# Design review: a nanobody against an archaeal nucleotidyl transferase domain protein

The starting design is a nanobody (VHH) set against a helix and neighbouring loops of an archaeal polymerase nucleotidyl transferase domain-containing protein. All structures and binding outcomes here are computed, not measured.

Target: MDKNELIIKLKEFKQQIIKKYGVKKIILFGSYSKDIASEDSDVDLIIVGDFKDKGNLHRAPIFYKEWHLVQNIDLPVDIICYTSEEFEKLKNQITIVKEAVEEGMEI

Starting design: EVQLVESGGGLVQAGGSLRLFCAASGFLSSDAYMAWLRQAPGKRREWVALIISPEDIYYADSVKDRFTISRDNAKNTVSLQMNSLKPEDTAIYFCARIGNLERYLWGQGTQVTVSS

Numbering is sequential along each chain, not an antibody scheme. Tyr33 of CDR1 lies against target Leu57 and Tyr64, while CDR2 covers the helix at target Pro61, Tyr64, Lys65 and Leu69. In CDR3, Asn100 meets target Tyr64, Leu101 meets target Ile80, and Tyr104 reaches target His68, Pro76 and Val77. Framework Arg45 and Trp47 engage target Asp74.

Each step mutates the baseline, the best binder design so far.

## 1. Asn100Thr/Tyr104Arg

Computed binding goes down sharply with Asn100Thr/Tyr104Arg, and no reliable pose emerges. In the baseline, binder Tyr104 rests against target His68 and Pro76 and hydrogen-bonds to His68 and the Val77 backbone. Flexible, charged arginine probably cannot reproduce that fit, though threonine may also disturb the bond from binder Asn100's backbone to target Tyr64.

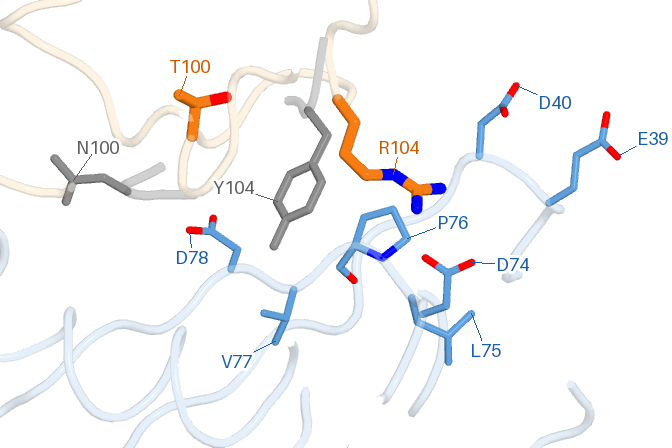
Tyr104Arg and Asn100Thr laid onto the baseline pose near target Asp40, Pro76 and Val77, with old side chains gray, new ones orange and target residues blue. In every panel, a dashed line is a polar contact in that particular model; only those that persist from model to model count as bonds in the text.

## 2. Ile52Phe/Tyr104Leu

Ile52Phe/Tyr104Leu comes out far behind in the prediction, with its placement uncertain. Phenylalanine may be too bulky where binder Ile52 meets target Pro61, and leucine lacks the ring and hydroxyl of binder Tyr104. Either could be responsible.

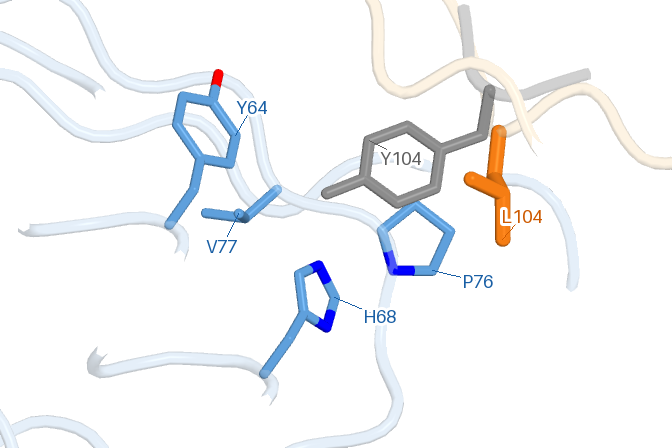
Tyr104Leu laid onto the baseline pose beside target Tyr64, His68, Pro76 and Val77.

## 3. Tyr58Glu/Asn100Thr

The predicted effect of Tyr58Glu/Asn100Thr is strongly negative, leaving no dependable pose. Tyr58 of CDR2 normally covers target Pro61 and Lys65. Glutamate could in principle pair with the lysine but offers the proline little nonpolar surface. Asn100Thr, shared with step 1, is also a suspect.

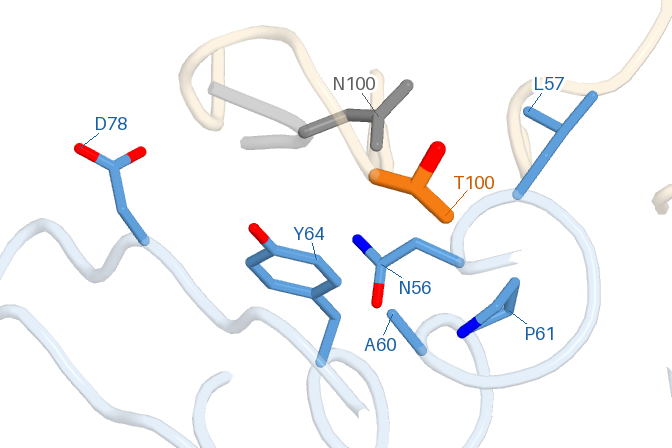
Asn100Thr near target Leu57, Tyr64 and Asp78.

## 4. Asp31Ser/Glu102Tyr

Predicted binding is improved by Asp31Ser/Glu102Tyr, and both mutations enter the baseline. In CDR1, Asp31 has no stable contact, whereas Ser31 sits against target Leu57, plausibly because a small neutral residue suits a hydrophobic neighbour. Binder position 102 only grazes target Asp42 either way, though removing its charge may ease repulsion.

Binder Tyr33 gains contact with target Pro61 as binder Asp56 loses it, and binder Asn100 gives up its bond to target Tyr64. Neither mutation can be credited alone.

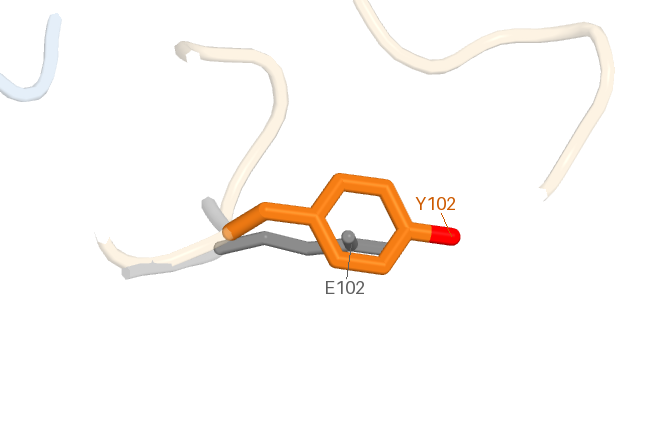
Glu102Tyr, with no target residue close enough to draw.

## 5. Tyr33Ile/Ile52Asp

With Tyr33Ile/Ile52Asp, computed binding goes down. Binder Tyr33 hydrogen-bonds to the target backbone at Asn56 and Leu57 and spreads across Leu57, Ala60, Pro61 and Tyr64. The shorter isoleucine keeps only Pro61, which binder position 52 also touches before and after. Contacts gained elsewhere, including binder Ile98 against target Tyr64, apparently do not compensate.

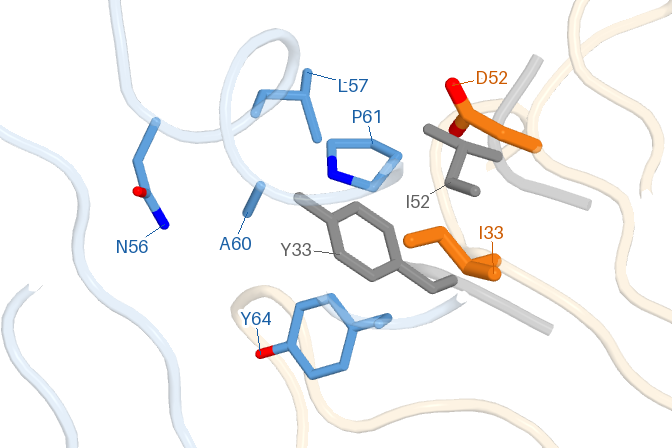
Tyr33Ile and Ile52Asp with target Asn56, Leu57, Ala60, Pro61 and Tyr64.

## 6. Ile52Asp/Leu101Gly

Ile52Asp/Leu101Gly comes out ahead in the prediction and becomes the baseline. Asp52 in CDR2 keeps the contact with target Pro61 and adds a hydrogen bond to target His58, which isoleucine's side chain cannot make.

Gly101 gives up leucine's contact with target Ile80 and merely brushes target Asp78, but its flexibility may let CDR3 settle. Binder Ile98 now meets target Tyr64, and binder Asn100 lies against target Leu57 and bonds to its backbone, while binder Tyr33 stops packing there. The gain belongs to the pair.

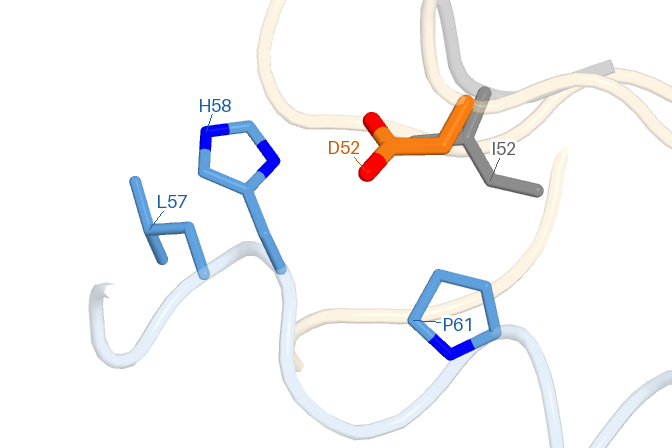
Ile52Asp with target Leu57, His58 and Pro61.

## 7. Tyr33Ile/Asp56Asn

Tyr33Ile/Asp56Asn reduces predicted binding. Binder Ile33 still touches target Pro61 and Tyr64 but loses Ala60 and the Leu57 backbone bond. The hydrogen bonds from binder Asp52 and Asn100 disappear too. Binder Asp56 only skims target Lys54, and asparagine finds no steady partner, so position 33 is the likelier cause.

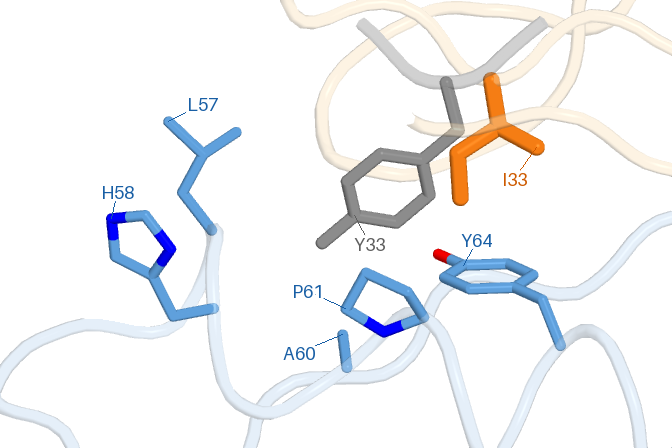
Tyr33Ile with target Leu57, His58, Ala60, Pro61 and Tyr64.

## 8. Ser31Asp/Asp52Ile

Ser31Asp/Asp52Ile restores two starting residues, and the predicted effect is negative. Binder position 31 leaves target Leu57, and position 52 keeps target Pro61 but loses the His58 bond. The packing of binder Ile98 and the hydrogen bond of Asn100 also vanish although Gly101 remains, suggesting that glycine alone does not secure them.

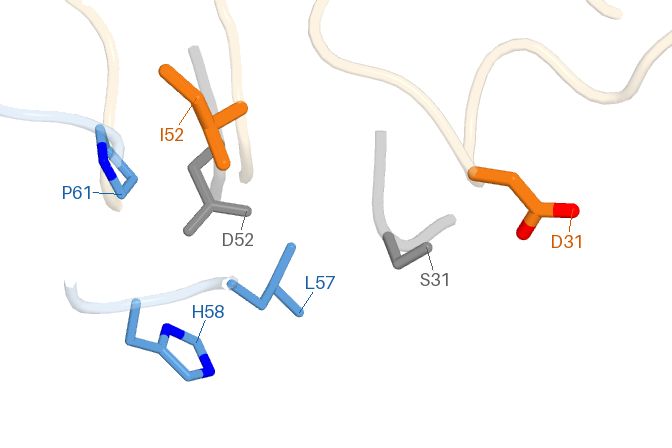
Asp52Ile and Ser31Asp with target Leu57, His58 and Pro61.

## 9. Asp56Arg/Tyr58Gly

Computed binding goes down steeply with Asp56Arg/Tyr58Gly. Binder Arg56 looks productive, making a salt bridge to target Asp53, hydrogen bonds to target His58 and contact with Pro61. Glycine, however, removes the ring covering target Pro61, Ile62 and Lys65, and binder Asn100 loses its hydrogen bond. Uncovering the helix probably costs more than the new polar contacts return.

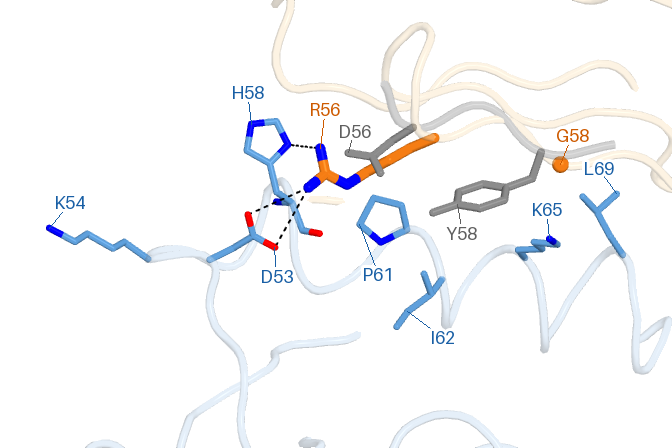
Asp56Arg and Tyr58Gly with target Asp53, His58, Pro61, Ile62 and Lys65.

## 10. Ser31Tyr/Tyr33Ile

Ser31Tyr/Tyr33Ile falls behind in the prediction. Binder Tyr31 touches target Leu57, as serine does, while Ile33 loses the bond to that residue's backbone. Binder Asp52 and Asn100 again lose their hydrogen bonds. A tyrosine nearby in CDR1 does not appear to substitute for Tyr33.

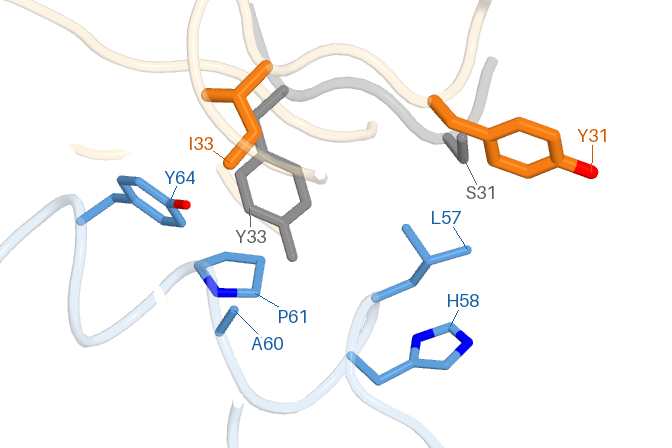
Tyr33Ile and Ser31Tyr with target Leu57, Ala60, Pro61 and Tyr64.

## 11. Tyr58Val/Gly101Pro

Predicted binding is greatly reduced by Tyr58Val/Gly101Pro, and the binder cannot be placed reliably. Valine is hydrophobic but probably too short to span target Pro61, Ile62 and Lys65. Proline may also forbid a CDR3 shape that glycine allows.

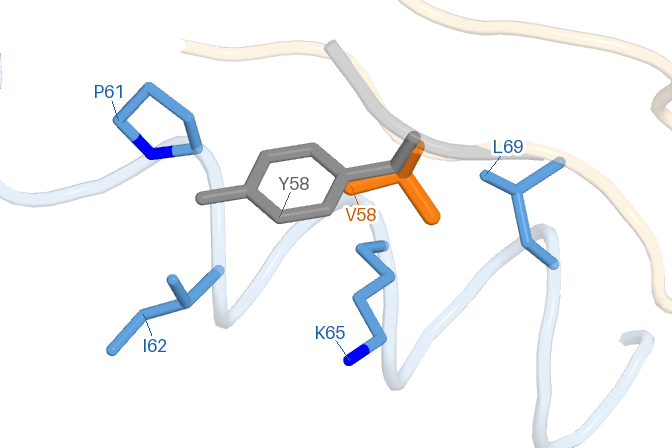
Tyr58Val laid onto the baseline pose beside target Pro61, Ile62, Lys65 and Leu69.

## 12. Asp56Glu/Arg103Tyr

Asp56Glu/Arg103Tyr has a large negative predicted effect and yields no trustworthy pose. Binder Asp56 and Arg103 only graze target Lys54 and Asp40, respectively, so the contacts do not explain a loss this large.

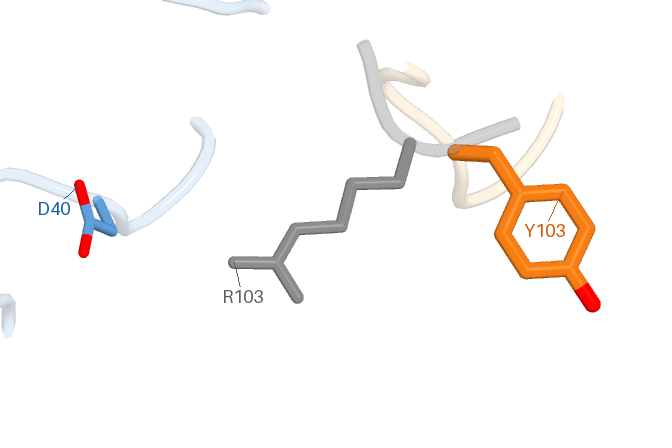
Arg103Tyr with target Asp40.

## 13. Tyr33Gly/Tyr104Trp

The prediction puts Tyr33Gly/Tyr104Trp far behind, without a settled pose. Glycine strips away the side chain lying on target Ala60, Pro61 and Tyr64. Tryptophan stays aromatic, but it is larger and lacks the hydroxyl, so it may fit poorly by target His68 and Val77.

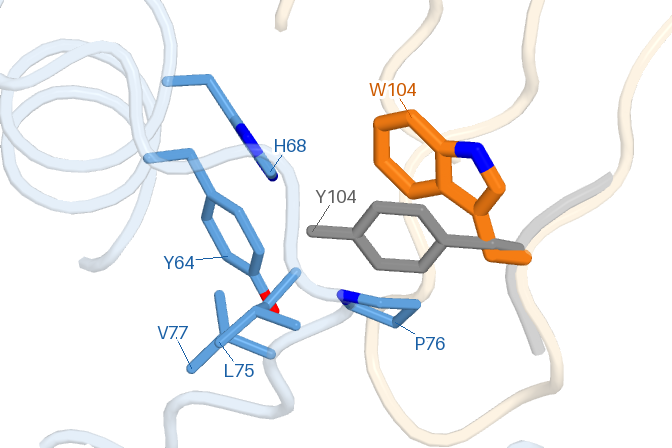
Tyr104Trp laid onto the baseline pose beside target Tyr64, His68, Pro76 and Val77.

## 14. Tyr33Arg/Gly99Arg

Tyr33Arg/Gly99Arg sends computed binding far down and leaves the pose unresolved. In the baseline, binder Tyr33 rests on target Tyr64, and Gly99 of CDR3 just reaches it. Long, positive side chains at both sites could crowd this largely nonpolar patch and repel each other.

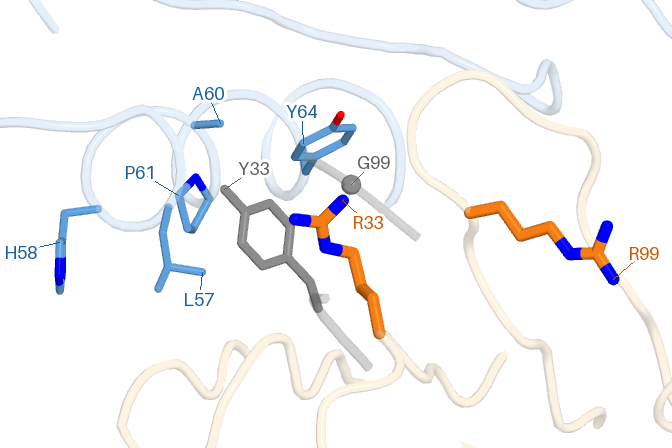
Tyr33Arg and Gly99Arg with target Leu57, Ala60, Pro61 and Tyr64.

## 15. Tyr33Ile/Ile57Lys

Predicted binding is reduced with Tyr33Ile/Ile57Lys. Position 57 in CDR2 makes no lasting contact as either residue. The hydrogen bonds from binder positions 33, 52 and 100 are lost as in steps 7 and 10, which points to their shared Tyr33Ile. Binder Tyr58 also slips off target Pro61.

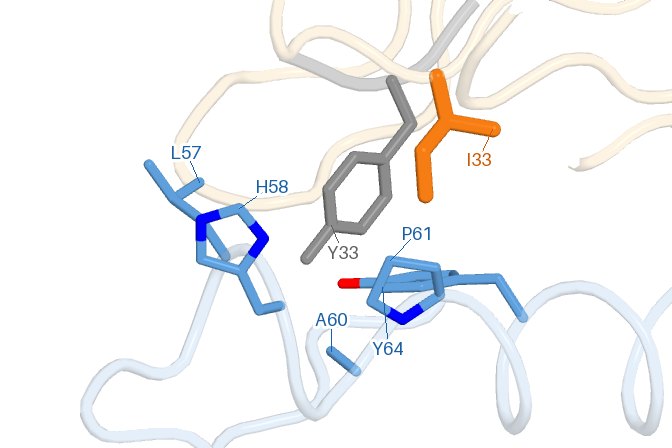
Tyr33Ile near target Leu57, His58, Pro61 and Tyr64.

## 16. Gly101Ala/Tyr104Leu

For Gly101Ala/Tyr104Leu the predicted effect is strongly negative, with no credible placement. Leucine cannot make tyrosine's hydrogen bonds to target His68 and Val77. The resemblance to step 2 implicates it, though alanine may also restrict CDR3.

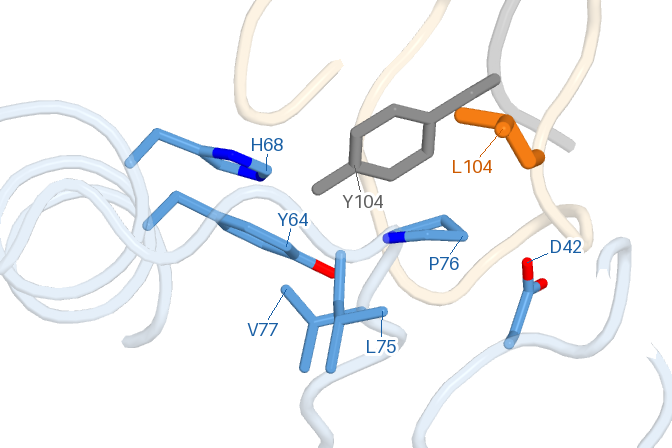
Tyr104Leu with target Asp42, Tyr64, His68, Pro76 and Val77.

## 17. Tyr33Phe/Tyr104Phe

Tyr33Phe/Tyr104Phe comes out far behind in the prediction, and its pose is uncertain. Both rings remain and only the hydroxyls go. At least one hydroxyl therefore appears important, probably for bonding to the target backbone at Leu57 or Val77, or to target His68.

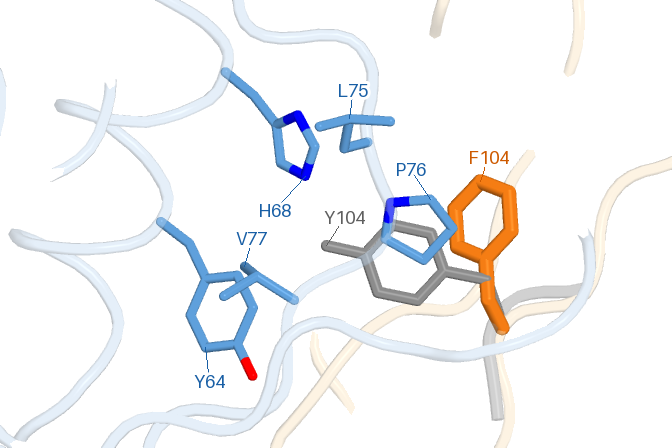
Tyr104Phe laid onto the baseline pose beside target Tyr64, His68, Pro76 and Val77.

## 18. Asn100Ser/Tyr104Leu

Computed binding goes down heavily with Asn100Ser/Tyr104Leu, and the nanobody moves on the target. Binder Ser100 bonds to target Asp78 instead of Leu57, while Leu104 trades the tyrosine's contacts for target Leu69. Framework Arg45 loses its salt bridge to target Asp74 and bonds to target Asn72. The movement suggests that the replaced residues help fix the binder's orientation.

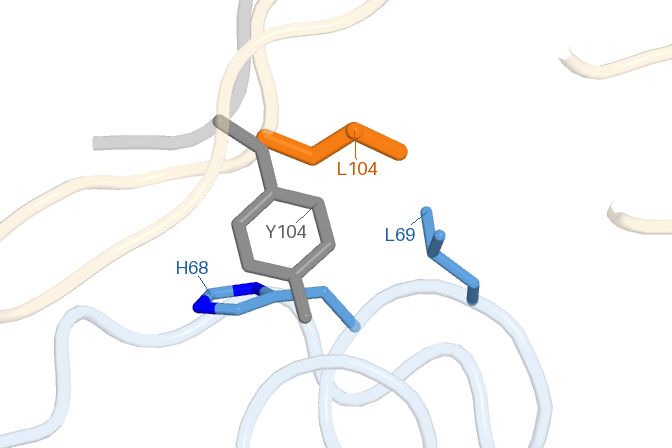
Tyr104Leu near target His68 and Leu69, with the old binder laid onto the new pose.

## The resulting design

The best design is the baseline from step 6, carrying Asp31Ser/Ile52Asp/Leu101Gly/Glu102Tyr. Its predicted binding is greatly improved over the start, and its interface is modelled with confidence.

Final design: EVQLVESGGGLVQAGGSLRLFCAASGFLSSSAYMAWLRQAPGKRREWVALIDSPEDIYYADSVKDRFTISRDNAKNTVSLQMNSLKPEDTAIYFCARIGNGYRYLWGQGTQVTVSS

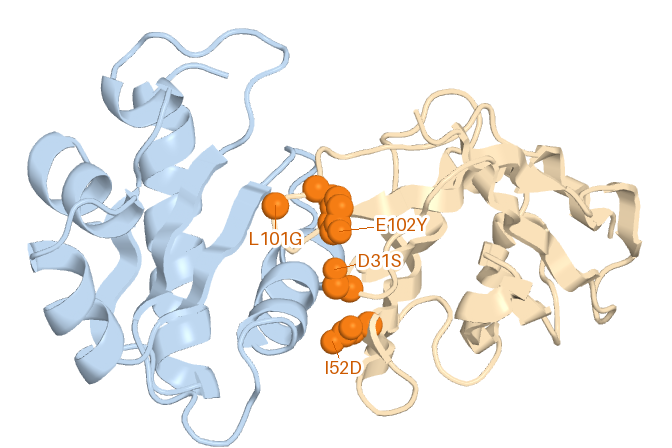
The final complex, with the target pale blue, the binder pale orange and side chains that differ from the start as orange spheres.

## What this target wants

The predictions favor tyrosines at binder positions 33, 58 and 104. Tyr33 and Tyr104 combine ring packing with hydrogen bonds to the target backbone at Leu57 and Val77, while Tyr58 covers the helix at target Pro61, Ile62 and Lys65. Mutations always come in pairs here, so individual roles are inferred.

Around this core, the predictions favor a small neutral residue at 31 beside target Leu57, aspartate at 52 for target His58, and asparagine at 100 for the Leu57 backbone. Binder Gly101 and Tyr102 accompany the gains with little direct contact. Binder Leu50 and Ile98 give hydrophobic support at target Tyr64, and framework Arg45 and Trp47 hold target Asp74, though these four are untested by mutation.

The predictions argue against replacing the core tyrosines, even with other aromatics at 33 and 104, and against trading their coverage for polar contacts at the rim. Lightly contacting binder positions such as 56 and 103 should not be assumed free to change.